# Nanobody side chains on a ketosteroid isomerase surface

The nanobody covers a helix of a ketosteroid isomerase from Cyanobacteriota, along with neighboring loops and part of a strand. This surface mixes leucine, phenylalanine and methionine with serines, glutamates and exposed backbone.

Target sequence: MPEASVQTLRVAEVAFQAFTQGLASGEWSPFLDQLSDDFTFWFPAGSFKGLNHGKEKAKAFFELASSLFPEGLTLTILQVVSNSTTVVFEVRSSGLMAGHPYENQAAIAFDVRDNKICAYREYLGVVFQLGQ

Starting nanobody: QLQLQESGPGLVKPSETLSLTCTVSGGSVLTEGYAWSWIRQPPGKGLEWIGHIYDNRRTSYNPSLKNRVTISVDTSKNQFSLKLSSVTAADTAVYYCARFRIYEFEYDSRGQGTLVTVSS

Predicted starting complex, target first:
């Protein structure tokens, strides 16, 4: 597998830091500024299931995601895997979803082009809860 | 069937408080696992999330609206309400109330929407 260029990793890591701050604070402008005009995002479930186009829709999605964690959602990076155009962040997440303990894992892929993030894909872990 | 109906003035003067109520029928605002949401769509723009009130009465608000937003529940009337203070022309939008399934990350019901115009 070809290694990611130093520049691809730098762009993705700067964007991921801004993404992490968006989840912590609900302020998404720093992350949205890292996105290309033709940005797309893919999400596996809910109102944004499937492929979504454009920064206006992205703003709505990311604001909704952070809204569920009014005290913030903390991400811990477990592993970073990359090639020349894509960086994947494997993360563990923890926080209070509407006041209830929440934990999950995810793989978040950023495609990089022209020093911007042009695509975002999020693959959520599966959590089964029985009863209650 | 669950139904959501927005009500309130369609015209609000600048600097005043926009006040809307959502009446819920065919379901309860107390139902676990749901949040009750206000969203809006300014003319020619995408949907903007305003805030949620959760089944446990906690609230979450869009930081871009700062401390201008209050969402509350009246369980005796099975209603929830939006107050947005110090409005400007930028707050002109179609306002919707909606039910949000927290764990499914999904709006599963939405009102018809009500246009609120901020104008002198």
């Amino acid at each position: 597998m070809p290694e990611a260029s130093v520049q691809t990793l730098r762009v993705a890591e700067v964007a991921f830091q801004a993404f992490t701050q968006g989840l912590a604070s609900g302020e998404w402008s720093p992350f949205l500024d890292q996105l290309s005009d033709d940005f797309t995002f893919w999400f596996p479930a809910g109102s944004f299931k499937g492929l979504n186009h454009g920064k206006e829709k992205a703003k709505a999605f990311f604001e909704l995601a952070s809204s569920l964690f009014p005290e913030g959602l903390t991400l811990t990076i477990l592993q970073v895997v990359s090639n020349s155009t894509t960086v994947v962040f494997e993360v563990r997440s923890s926080g209070l979803m509407a006041g209830h303990p929440y934990e999950n894992q995810a793989a978040i892929a950023f495609d990089v082009r022209d020093n911007k993030i042009c695509a975002y894909r999020e693959y959520l872990g599966v959590v089964f809860q029985l009863g209650q | 069937q669950l139904q959501l109906q927005e009500s309130g003035p369609g015209l609000v003067k600048p600097s005043e408080t926009l006040s809307l109520t959502c009446t819920v029928s065919g379901g309860s605002v107390l139902t676990e696992g749901y949040a009750w949401s206000w969203i809006r769509q300014p003319p020619g723009k995408g949907l903007e999330w305003i805030g949620h009130i959760y089944d446990n009465r906690r609230t979450s608000y869009n930081p871009s609206l700062k401390n201008r937003v209050t969402i509350s529940v009246d369980t005796s009337k099975n209603q929830f309400s939006l107050k947005l203070s110090s409005v400007t022309a930028a707050d002109t939008a179609v306002y919707y109330c909606a039910r949000f399934r927290i764990y499914e990350f999904e709006y599963d019901s939405r009102g018809q929407g009500t246009l609120v115009t901020v104008s002198s």

All structures and outcomes here are computational predictions, and none has been checked in the lab. Each variant adds one nanobody mutation to the current lead and is compared with it. Numbering is sequential along each chain, without an antibody scheme.

## CDR2 and the end of the target helix

With asparagine in place of Ser60, predicted binding is about the same. Both residues hydrogen-bond to the backbone of target Ser67, and asparagine adds packing against target Pro70. However, nanobody His52, Tyr54 and Asn62 lose their hydrogen bonds to the target, which may cancel any benefit. Serine stays.

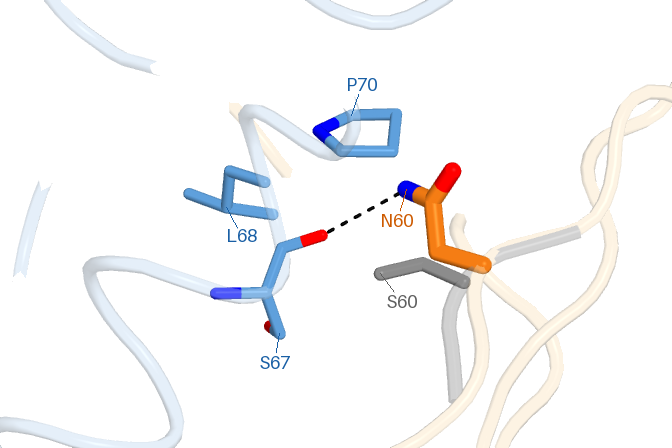
Asparagine (orange) in place of Ser60 (gray), with target Ser67, Leu68 and Pro70 in blue. In every panel, a dashed line is a polar contact in that particular model; the discussion ignores those that don't recur across predictions.

Lysine in place of Arg58 also leaves computed binding essentially unchanged. Arginine forms a salt bridge with target Glu71 and rests against target Gly99, whereas lysine only grazes Glu71. The bridge seems to be worth little, as is common when water competes for the charges. The starting design remains the current lead.

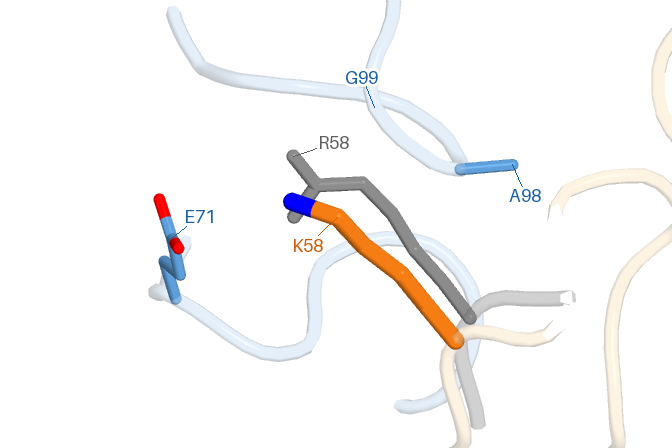
Lysine in place of Arg58, near target Glu71, Ala98 and Gly99.

## CDR3 and the nonpolar patch

Tryptophan in place of Phe100 brings a large predicted loss. Phenylalanine lies against Leu64 and Leu68 on the target helix, while the variant cannot be placed reliably on the target. The bigger ring may not fit, but there are no dependable new contacts to confirm that.

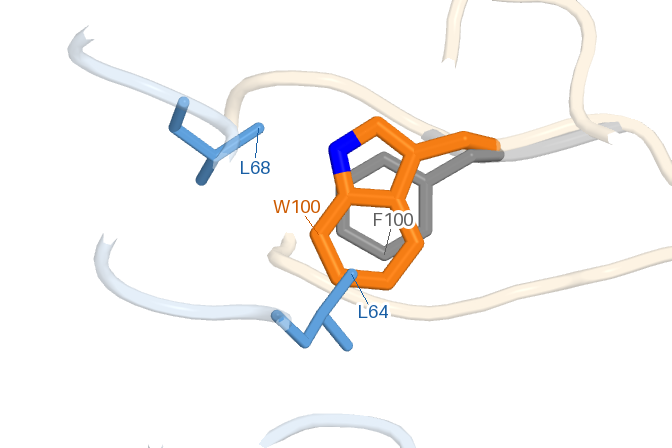
Tryptophan in place of Phe100, overlaid on the earlier design's pose beside target Leu64 and Leu68.

Phenylalanine in place of Tyr107 is predicted to strengthen binding, and this variant becomes the current lead. Either residue makes a backbone hydrogen bond to target Ser47 and packs against target Leu64, so the contacts do not explain the gain. Possibly the tyrosine hydroxyl gives up water without finding a partner.

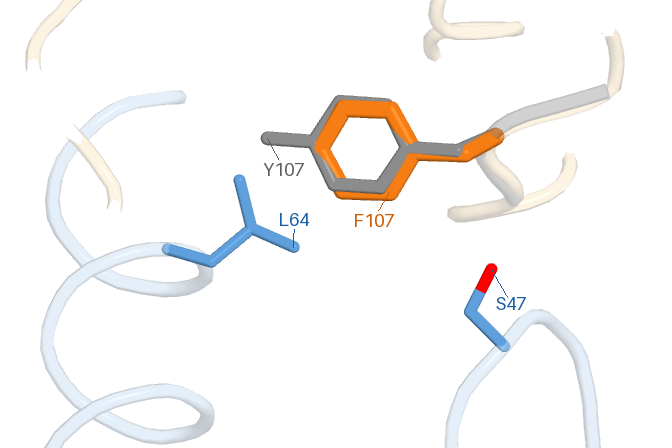
Phenylalanine in place of Tyr107, with target Ser47 and Leu64.

Computed binding goes down sharply with leucine in place of Phe105. The phenylalanine sits among target Phe43, Phe48, Phe61, Leu64, Ala65 and Leu68, with its backbone hydrogen-bonded to that of target Ser47. The leucine variant has no reliable bound arrangement. Hydrophobicity alone appears insufficient here, probably because the pocket needs a larger, flat ring.

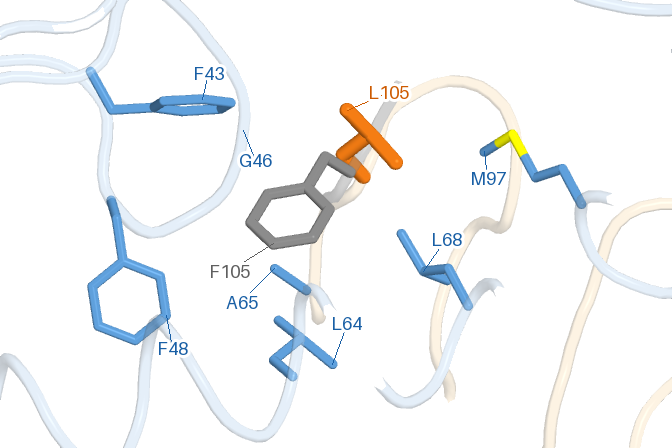
Leucine in place of Phe105, among target residues including Phe43, Phe48, Leu64 and Leu68.

Arginine in place of Tyr103 makes little difference to predicted binding and is not kept. Tyrosine leans on target Met97, while arginine finds no lasting partner. This aromatic contact therefore looks dispensable.

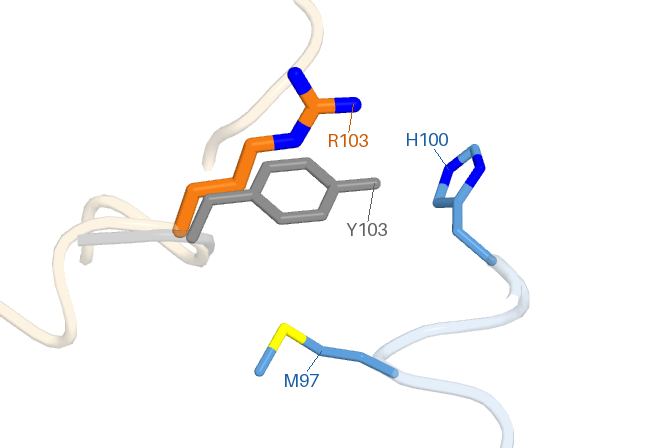
Arginine in place of Tyr103, near target Met97 and His100.

## CDR2 and CDR3 around the helix

Phenylalanine in place of Tyr54 gives a large predicted gain and joins Phe107 in the current lead. In CDR2, the tyrosine hydrogen-bonds to the backbone of target Ser67 and touches target Ala98. Phenylalanine gives up that bond but packs against target Leu68 and Pro70 as well as Ala98. Nanobody His52 and Ser60 also gain packing, against target Ser67 and Pro70 respectively. Removing the hydroxyl seems to allow a snugger nonpolar fit that outweighs the hydrogen bond.

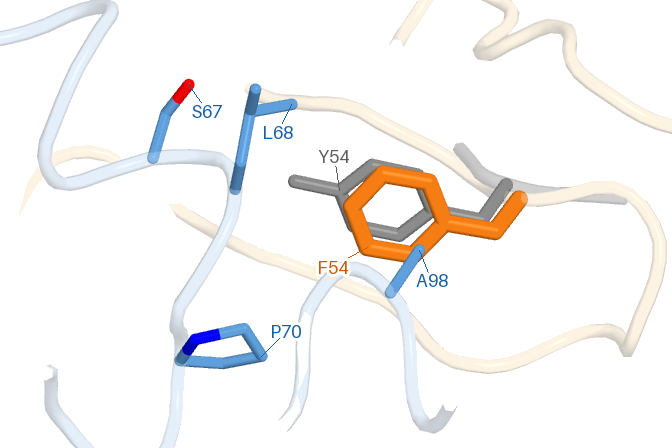
Phenylalanine in place of Tyr54, with target Ser67, Leu68, Pro70 and Ala98.

Tyrosine in place of Phe105 is expected to hurt binding, so phenylalanine stays. The backbone bond to target Ser47 survives, as does packing against target Phe43 and Leu68. The ring picks up target Met97 but loses Phe48, Phe61, Leu64 and Ala65. The hydroxyl probably suits this oily pocket poorly and shifts the ring.

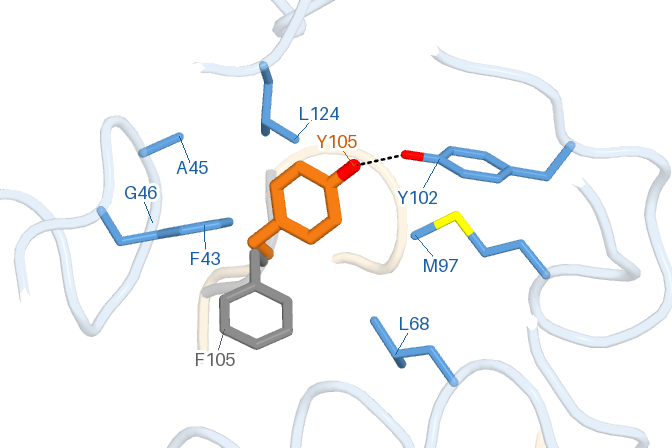
Tyrosine in place of Phe105, with target residues including Phe43, Leu68 and Met97.

With lysine in place of Glu104, computed binding holds steady and the current lead stands. Either residue at this CDR3 position only brushes target Ala45 and Gly46. Tolerance of a charge reversal suggests that the side chain mostly faces solvent.

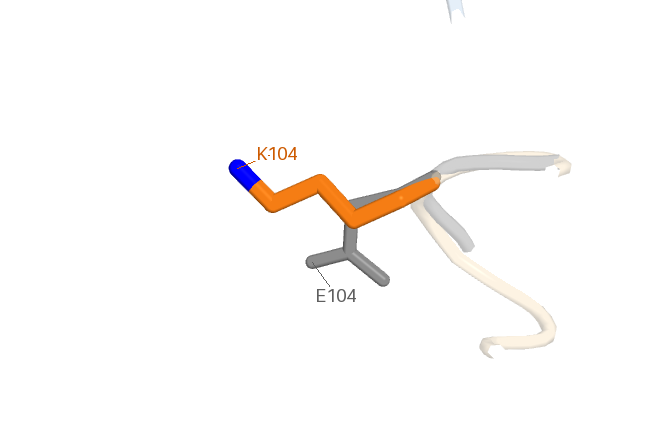
Lysine in place of Glu104, with no target residue near enough to draw.

Predicted binding is much weaker with histidine in place of Phe107. The backbone bond to target Ser47 and the contact with target Leu64 both persist, although nanobody Asn62 loses its hydrogen bond to target Glu63. Taken with the tyrosine comparison, this suggests that a polar ring is a poorer partner for the leucine, even when it still makes contact.

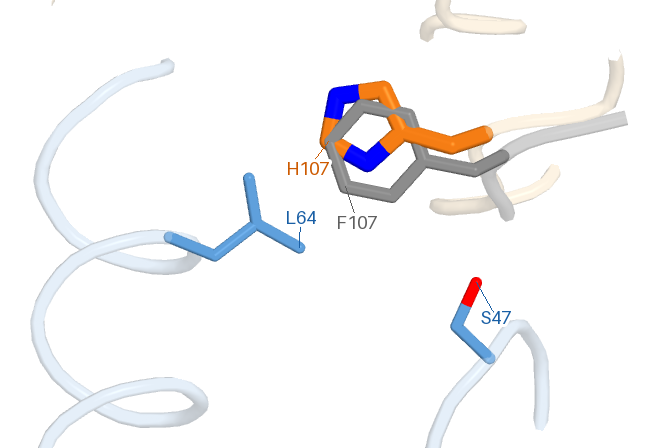
Histidine in place of Phe107, beside target Ser47 and Leu64.

## Along the target's loops

Lysine in place of Arg58, now alongside Phe54 and Phe107, again produces no clear predicted change and is not carried forward. The salt bridge to target Glu71 disappears, and packing against target Gly99 fades to a light touch, further suggesting that the ion pair adds little.

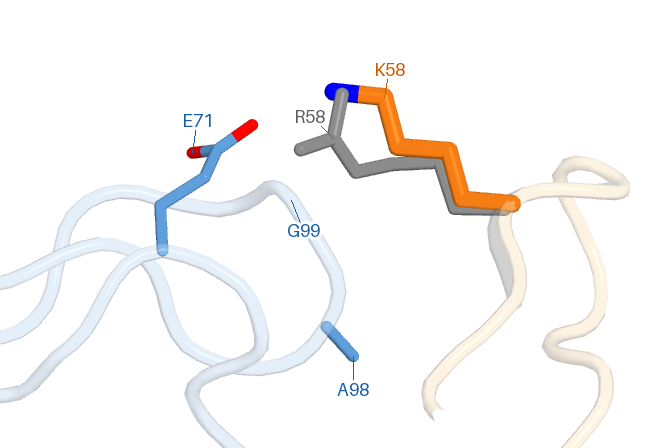
Lysine in place of Arg58, shown with target Glu71, Ala98 and Gly99.

Glycine in place of Ser60 is predicted to weaken binding greatly. Serine hydrogen-bonds to the backbone of target Ser67 and packs against target Pro70, while glycine scarcely reaches either. The bond from nanobody Asn62 to target Glu63 goes too. Since the tolerated asparagine keeps the Ser67 bond, a hydrogen-bonding side chain seems important here, though glycine's flexibility may also cost something.

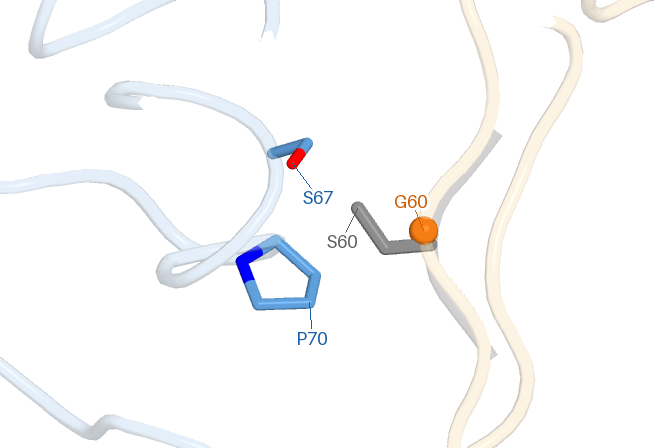
Glycine in place of Ser60, next to target Ser67 and Pro70.

Serine in place of Asn56 is about neutral for predicted binding, and asparagine is retained. Its hydrogen bond from CDR2 to the backbone of target Ala98 gives way to a faint contact with the shorter serine. Water may readily replace this bond.

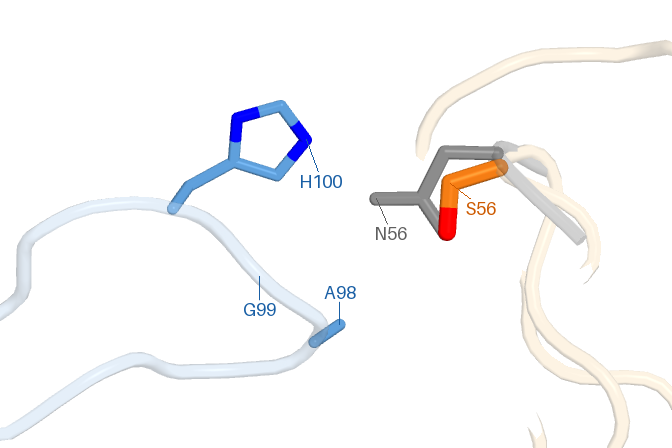
Serine in place of Asn56, near target Ala98, Gly99 and His100.

Computed binding goes up with isoleucine in place of Arg58, which enters the current lead. The salt bridge to target Glu71 is lost, and isoleucine only skims target Pro70, Ala98 and Gly99. Elsewhere, nanobody Pro63 gains packing against target Glu27. These contacts do not clearly explain the gain. Lysine also drops the bridge without benefit, so isoleucine's compact, uncharged side chain may be what helps.

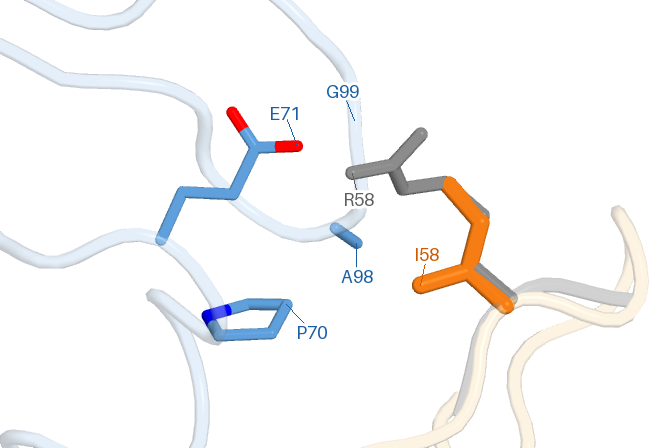
Isoleucine in place of Arg58, with target Pro70, Glu71, Ala98 and Gly99.

Glutamine in place of Glu104 leaves predicted binding about level, so glutamate stays. Both make only marginal contact with target Ala45 and Gly46. Negative, positive and neutral side chains thus fare alike here.

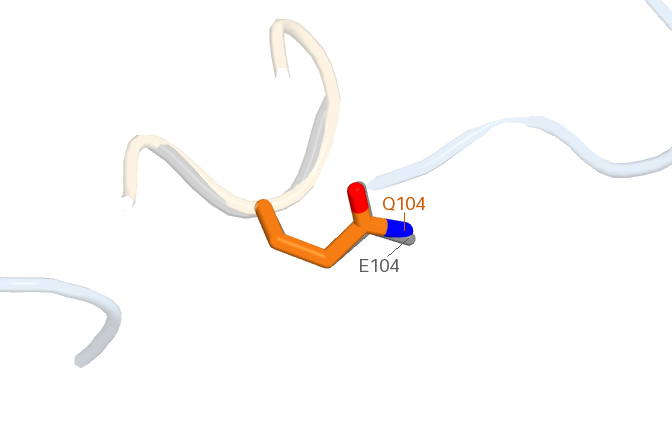
Glutamine in place of Glu104, with no target residue close enough to show.

## The interface as a whole

The best design carries Phe54, Ile58 and Phe107. Its predicted binding is much stronger than that of the starting nanobody, and its interface is modelled with confidence.

Final nanobody: QLQLQESGPGLVKPSETLSLTCTVSGGSVLTEGYAWSWIRQPPGKGLEWIGHIFDNRITSYNPSLKNRVTISVDTSKNQFSLKLSSVTAADTAVYYCARFRIYEFEFDSRGQGTLVTVSS

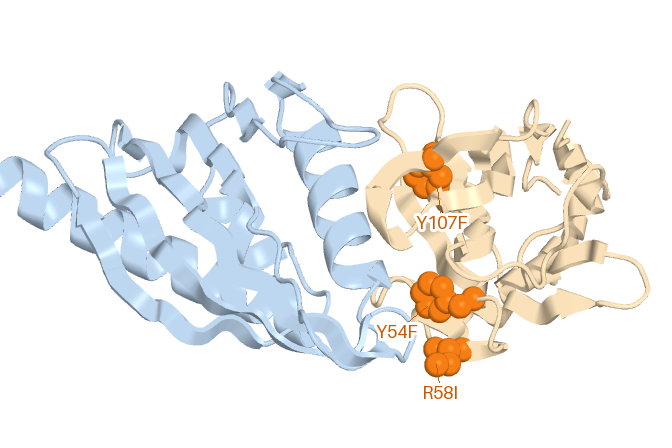
The final complex, with the target in pale blue, the nanobody in pale orange and the mutated side chains as orange spheres.

The predictions favor phenylalanine at nanobody positions 54, 100, 105 and 107, covering the nonpolar surface around target Leu64 and Leu68, with Phe105 reaching the target's own phenylalanines. They also favor a small hydrogen-bond donor at nanobody position 60, facing the backbone of target Ser67, and isoleucine over a long cationic side chain at 58. Nanobody positions 56, 103 and 104 tolerate the mutations tried.

The changes to avoid, according to the predictions, are ring hydroxyls at 54, 105 or 107, histidine at 107, tryptophan at 100, leucine at 105 and glycine at 60.